Shaping a nanobody against the ribonuclease VapC1

A tyrosine on a helix, with an arginine about one turn before it, marks the surface that this nanobody covers on the ribonuclease VapC1 of Mycobacterium tuberculosis. All structures here are computed, and each outcome is a prediction of how binding changes, with no measurement behind it.

Target sequence: MDECVVDAAAVVDALAGKGASAIVLRGLLKESISNAPHLLDAEVGHALRRAVLSDEISEEQARAALDALPYLIDNRYPHSPRLIEYTWQLRHNVTFYDALYVALATALDVPLLTGDSRLAAAPGLPCEIKLVR

Starting nanobody: QVQLQESGGGLVQPGGSLRLSCAASGDIFSKAIMGWYRQAPGHQRELVAVKFREKGENYTESVKGRFTISRDNARKMVYLQMNSLKPEDTAVYYCNAFLLSTKRLNLLDDDYWGQGTQVTVSS

This is the structural model for those sequences.
Amino acid sequence: MDECVVDAAAVVDALAGKGASAIVLRGLLKESISNAPHLLDAEVGHALRRAVLSDEISEEQARAALDALPYLIDNRYPHSPRLIEYTWQLRHNVTFYDALYVALATALDVPLLTGDSRLAAAPGLPCEIKLVR
Amino acid sequence: QVQLQESGGGLVQPGGSLRLSCAASGDIFSKAIMGWYRQAPGHQRELVAVKFREKGENYTESVKGRFTISRDNARKMVYLQMNSLKPEDTAVYYCNAFLLSTKRLNLLDDDYWGQGTQVTVSS
């Protein structure tokens, strides 16, 4: 896999996870060109905040993850009118947030890297899904 | 910059067929996502079909199974084959070229549009 779109769940796992999937995800992201919509950063920040407030990670771990995030993702894309229209066309298949990643992956003709088994099982998606758990 | 020129519109009977063509100029065609939009009187412009790079394509629900988008990168052409035409398909059809960019929207013109070609489905 030379290039991918990556969703927020996969990035949070790569940055702050402790299991086998985190190790795999960090390796995949090092070896590939990673892409995401700008939405990614807000979703990752929100998830890290939640993890700190629930004592799943320390404040130091969250700060380290936030510091690493700009370097983990190679390309970020604005939510342009055309990308939003492509996203909207998927509204019957998945949530709008998920559809934004799917639309970007489809438009770039690259797989979507995800840790979300529900997304990976969703029917009718126009891009390849690579599930890592 | 890129210029887009549509052709192939016209008057056709219900159930008939038309093929729209869009000729592109400029260096960016192979990088562009190509699409067809349409606008009927009193309505907003809507996406009809989009052709992503090599294999990806998508259609609005009302045209699935009837319309086919294709592209020829060597000739810098995109096509819309329209079969089983209905009166509700009557509209001006526009070719669109869109460039994915990591730049901010307010700093880049990443959409290009043709002038449109009229399709009228009437007996």

Numbering runs sequentially along each chain and follows no antibody scheme. In the starting model, the target's tyrosine, Tyr86, meets binder residues from all three loops: Ile33 of CDR1, Val50 and Phe52 of CDR2, and Phe98 of CDR3. The arginine, Arg82, pairs with the binder's Asp111, while the binder's Leu100 rests against target Tyr77, Leu104, Ala107 and Leu108. Each step mutates the best binder so far, called the template, and is compared with it.

The first step, Ile33Trp in CDR1, is predicted to be harmful. Isoleucine lies against target Tyr86 and Ala107, whereas the tryptophan variant cannot be placed on the target with confidence. The large indole ring probably lacks room here, and the template keeps Ile33.

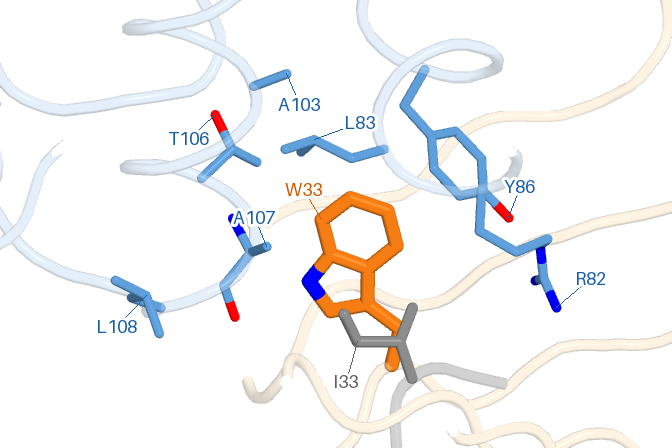
Ile33Trp is shown with the old side chain in gray, the new one in orange, and target residues including Tyr86 and Ala107 in blue. Dashes in these pictures mark polar contacts in a single prediction; a bond that most other predictions lack is treated as absent in the text.

Asp109Glu, in the binder's CDR3, is predicted to be strongly advantageous. Neither side chain holds a steady contact with the target, but the nanobody shifts. Binder Ile33 reaches target Thr106, binder Val50 reaches Gln89, and framework Tyr37 trades its contacts with Glu85 for a hydrogen bond to Tyr86, while binder Phe52 leaves Ala107. The extra methylene may act indirectly through the loop's shape, though the contacts do not establish how. This variant becomes the template.

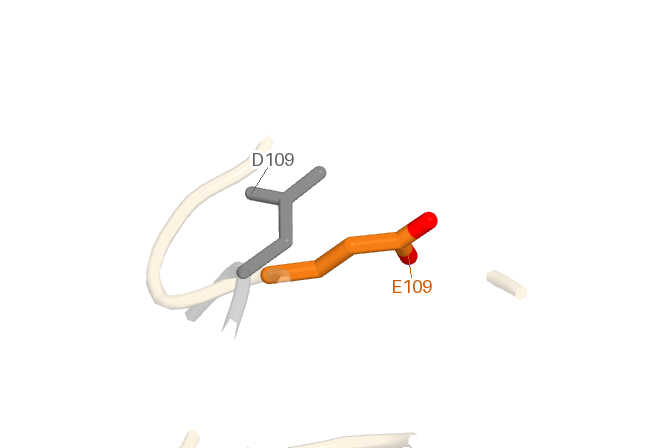
Asp109Glu is shown with the old binder laid onto the new pose and no target residue near enough to draw.

Leu107Asp + Asp111Asn, both in CDR3, is expected to hurt badly. In the template, Leu107 has no steady partner, while Asp111 forms a salt bridge with target Arg82. The variant yields no reliable pose. Replacing the carboxylate with a neutral amide is a plausible cause, but the new charge at binder position 107 may also contribute. Neither mutation is kept.

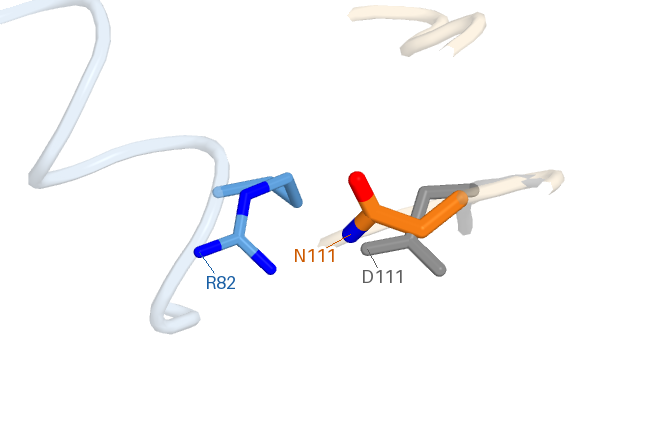
Asp111Asn appears beside target Arg82, with the variant laid onto the template's pose.

The next step, Phe98Leu in CDR3, is predicted to be severely damaging. The phenyl ring sits among target Arg82, Leu83, Tyr86 and Ala107, and with leucine the binder's placement becomes uncertain. Leucine is also hydrophobic, so the ring's size and flat face are probably what let it span these helical residues. Phe98 stays.

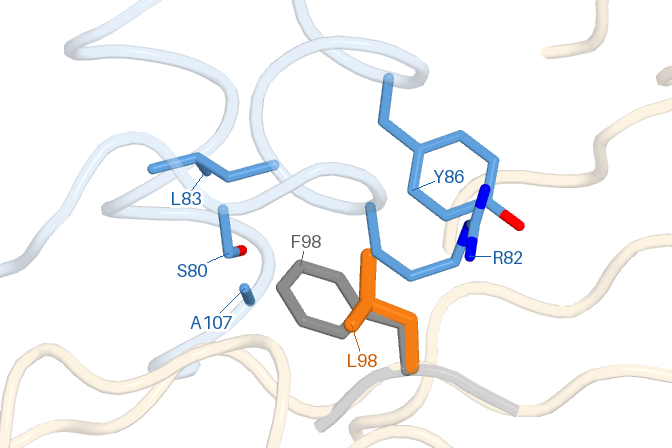
Phe98Leu is laid onto the template's pose among target Ser80, Arg82, Leu83, Tyr86 and Ala107.

In CDR2, Glu54Gly + Asn58Met is expected to help. Asn58 hydrogen-bonds to the backbone and side chain of target Gln89; methionine instead lies across Tyr86, Gln89 and Leu90. Glu54 has no steady contact, and the glycine only grazes the target's Asp109. The pose shifts, bringing binder Leu47 onto Tyr86, Phe52 onto Ala107 and Leu100 onto Tyr77, while some contacts go, including the hydrogen bond from binder Tyr37 to Tyr86. Methionine may bury more nonpolar surface, and removing glutamate may ease repulsion from the target's aspartate, but the two effects cannot be separated. Both mutations enter the template.

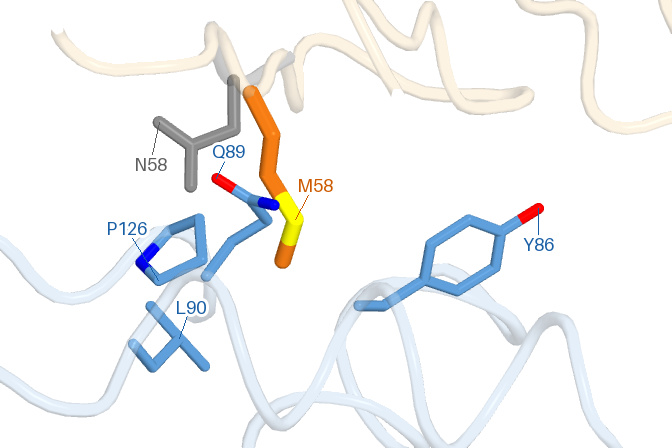
Asn58Met is shown near target Tyr86, Gln89, Leu90 and Pro126, with the old binder laid onto the new pose.

Leu107Val in CDR3 is predicted to be tolerated. Leucine now touches target Pro81, and the shorter valine has no steady partner. Elsewhere, binder Arg53 gains a hydrogen bond to the backbone of target Leu108. The proline contact seems either minor or compensated, and with no advantage gained, the template stands.

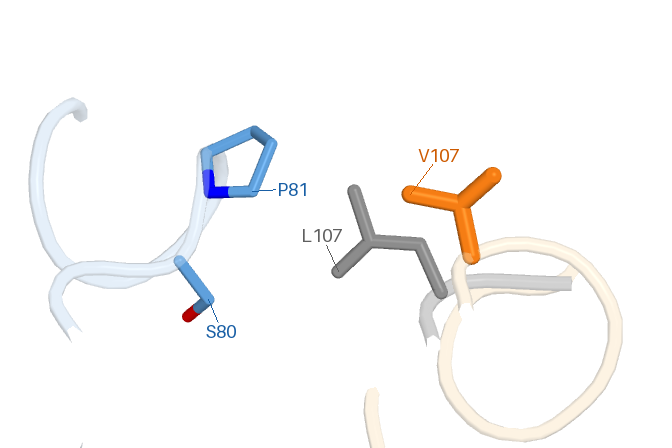
Leu107Val is shown next to target Ser80 and Pro81.

Leu100Arg + Leu107Tyr, also in CDR3, is predicted to be damaging. Arginine stays against target Tyr77 and Leu108, and even hydrogen-bonds to Tyr77, but gives up leucine's contacts with Leu104 and Ala107. The new tyrosine leaves target Pro81 and only brushes Tyr77 and Pro78. Binder Ile33 and Phe98 also lose touch with Tyr86. A charged group probably suits this largely hydrophobic patch poorly, although either mutation could be responsible. Both are dropped.

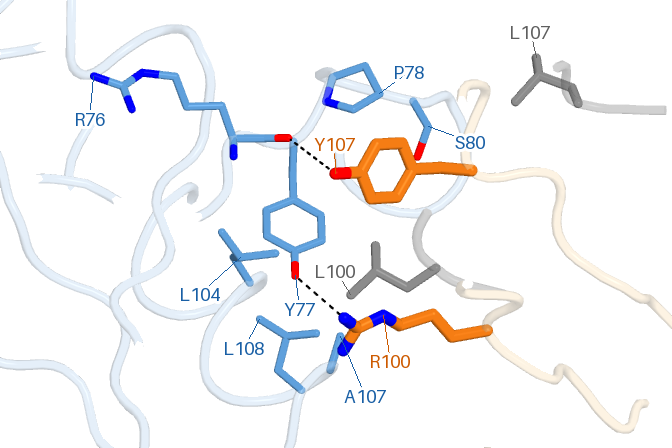
Leu100Arg + Leu107Tyr is shown with target residues including Tyr77, Pro78, Leu104, Ala107 and Leu108.

Asp111Lys, a charge reversal in CDR3, is expected to hurt. The salt bridge to target Arg82 disappears, and lysine finds no lasting contact of its own. Although other contacts rearrange, the simplest inference is that a positive side chain cannot replace a negative one opposite an arginine. As a single mutation, this gives direct evidence for the value of Asp111, which is retained.

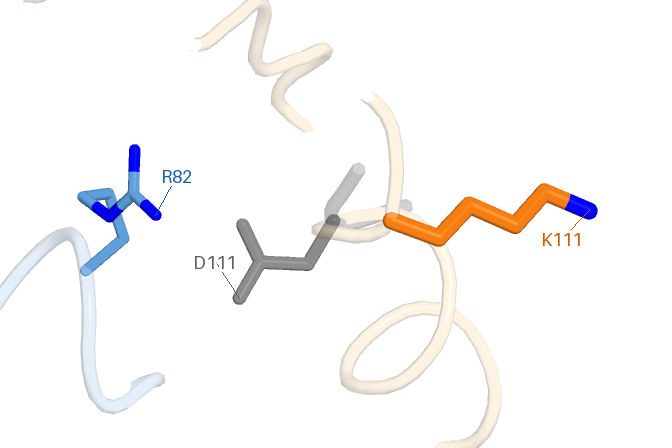
Asp111Lys is shown with target Arg82.

For Phe52Met + Asp111Leu, in CDR2 and CDR3, the predicted effect is very harmful. Methionine keeps the ring's target partners, Tyr86, Thr106 and Ala107, but leucine loses the hold on Arg82, as does the binder's framework Trp113. The missing salt bridge is a likely contributor. Methionine may also fit less well despite touching the same residues, so the blame cannot be divided. The template is unchanged.

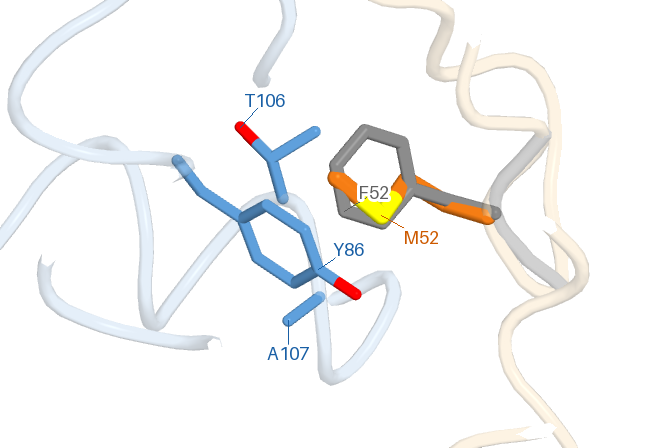
Phe52Met is shown against target Tyr86, Thr106 and Ala107.

Ser101Glu in CDR3 is predicted to be harmless. Serine only skims target Tyr77 and Pro78, and glutamate makes no steady contact. Other changes appear to balance: binder Tyr37 and Leu47 gain contact with Glu85, for example, while Leu100 loses Tyr77 and Leu104. Position 101 seems peripheral enough to accept a charge, but the mutation is not carried forward.

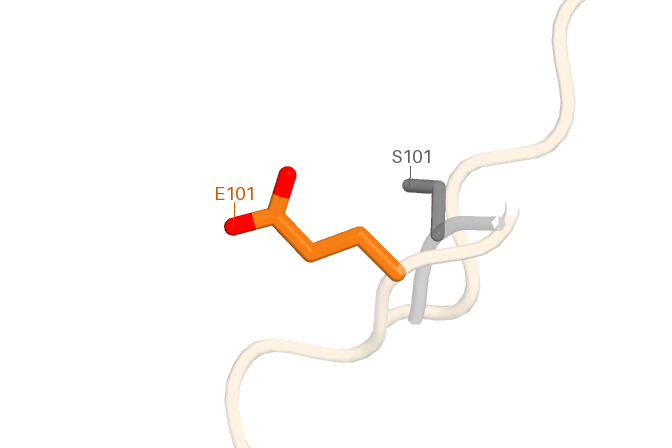
Ser101Glu is shown with the old binder laid onto the new pose and no target residue within drawing range.

Back in CDR1, Ile33Glu is predicted to be tolerated. Glutamate touches target Tyr86 and Ala107 just as isoleucine does. Its methylene groups may supply the packing while its carboxylate points toward solvent. Nothing is gained, and isoleucine remains.

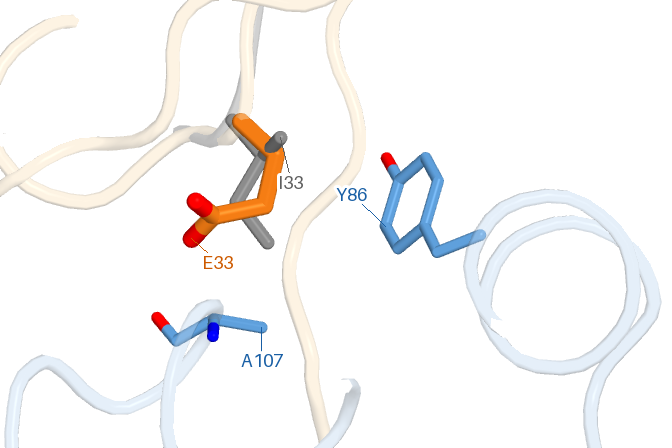
Ile33Glu is shown beside target Tyr86 and Ala107.

Thr102Ser + Lys103Glu, in CDR3, is expected neither to help nor to hurt. Serine keeps threonine's contact with target Tyr77 but loses Asn75, and glutamate gives up lysine's faint touch on Pro78. Among the changes elsewhere, binder Asn96 gains a hydrogen bond to Arg82, while Leu100 loses some packing. The tolerance suggests that neither the threonine methyl nor the lysine charge is essential. The template stays as it is.

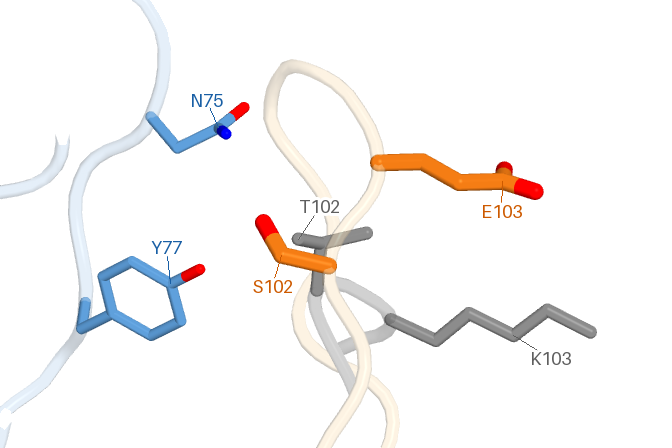
Thr102Ser + Lys103Glu is shown near target Asn75 and Tyr77, with the old binder laid onto the new pose.

Ile33Leu, in CDR1, is predicted to be harmful. Leucine still meets target Tyr86 and Ala107, but binder Phe98 loses Tyr86 and binder Leu107 loses Pro81, while Thr102 picks up target Arg76. Moving the side chain's branch point may disturb the neighboring packing. With tryptophan also disfavored and flexible glutamate tolerated, shape appears to matter more here than hydrophobicity. Ile33 is kept.

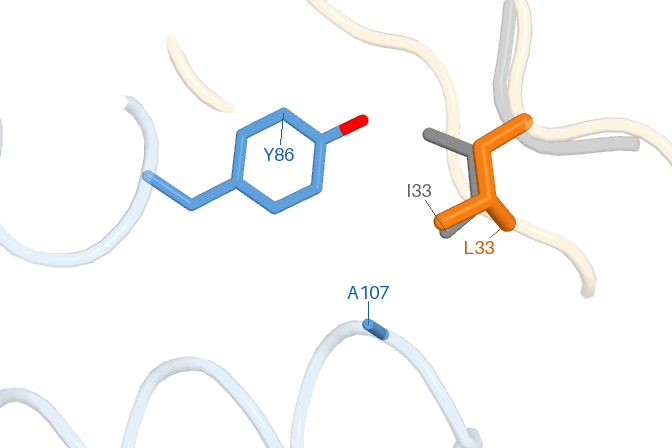
Ile33Leu is shown with target Tyr86 and Ala107.

Gly56Ala in CDR2 is predicted to be helpful. Both residues make only glancing contact with target Thr106 and Pro126, so the contacts do not explain the gain. Alanine restricts the backbone more than glycine and might steady the loop. The mutation joins the template.

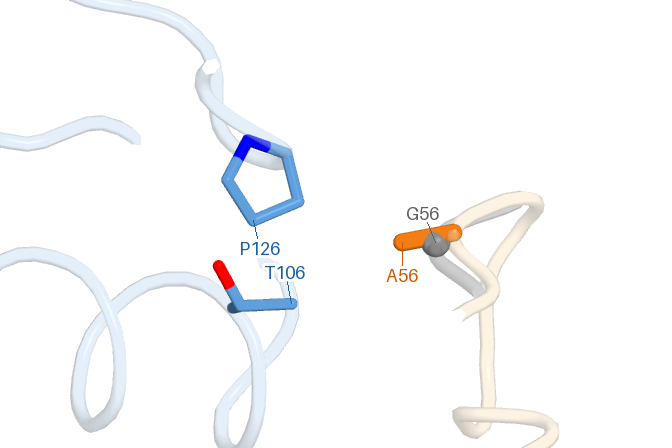
Gly56Ala is shown near target Thr106 and Pro126.

On this template, Leu107Val is again predicted to be harmless. The CDR3 leucine now rests on target Ser80, and valine loses that contact at no apparent cost, which suggests that this packing contributes little. Leucine remains.

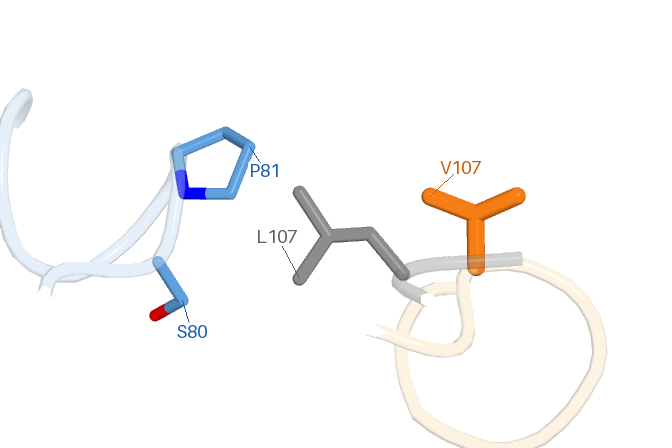
Leu107Val is shown alongside target Ser80 and Pro81.

The best design overall carries Glu54Gly + Gly56Ala + Asn58Met + Asp109Glu. Together these mutations are predicted to be strongly advantageous relative to the start, and the interface is modelled with confidence.

Final nanobody: QVQLQESGGGLVQPGGSLRLSCAASGDIFSKAIMGWYRQAPGHQRELVAVKFRGKAEMYTESVKGRFTISRDNARKMVYLQMNSLKPEDTAVYYCNAFLLSTKRLNLLEDDYWGQGTQVTVSS

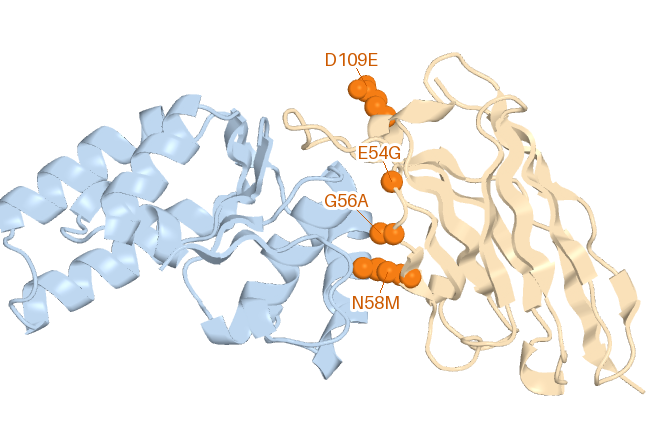
The whole final complex is shown with the target in pale blue, the binder in pale orange, and side chains that differ from the start as orange spheres.

The predictions favor a binder that surrounds target Tyr86 with well-fitted, mostly nonpolar side chains. That means an aromatic ring at binder position 98, where leucine falls far short, and isoleucine at 33, where glutamate is tolerated but leucine and tryptophan are best avoided. Binder Leu47, Val50, Phe52 and Met58 complete this cover, although none is tested alone and the support for Met58 is shared with Gly54. Opposite target Arg82, the predictions favor the negative charge of Asp111, since every variant lacking it fares worse. Against target Tyr77, Leu104, Ala107 and Leu108, they lean toward leucine over arginine at binder position 100, on the evidence of a paired mutation.

Outside this core, the predictions favor alanine at binder position 56 and glutamate at 109, even though these touch the target little or not at all. Binder positions 101 to 103 accept the polar and charged replacements tried, and 107 accepts valine, all without predicted benefit. The changes to avoid are those that disturb the fit around target Tyr86 or leave Arg82 without its acidic partner.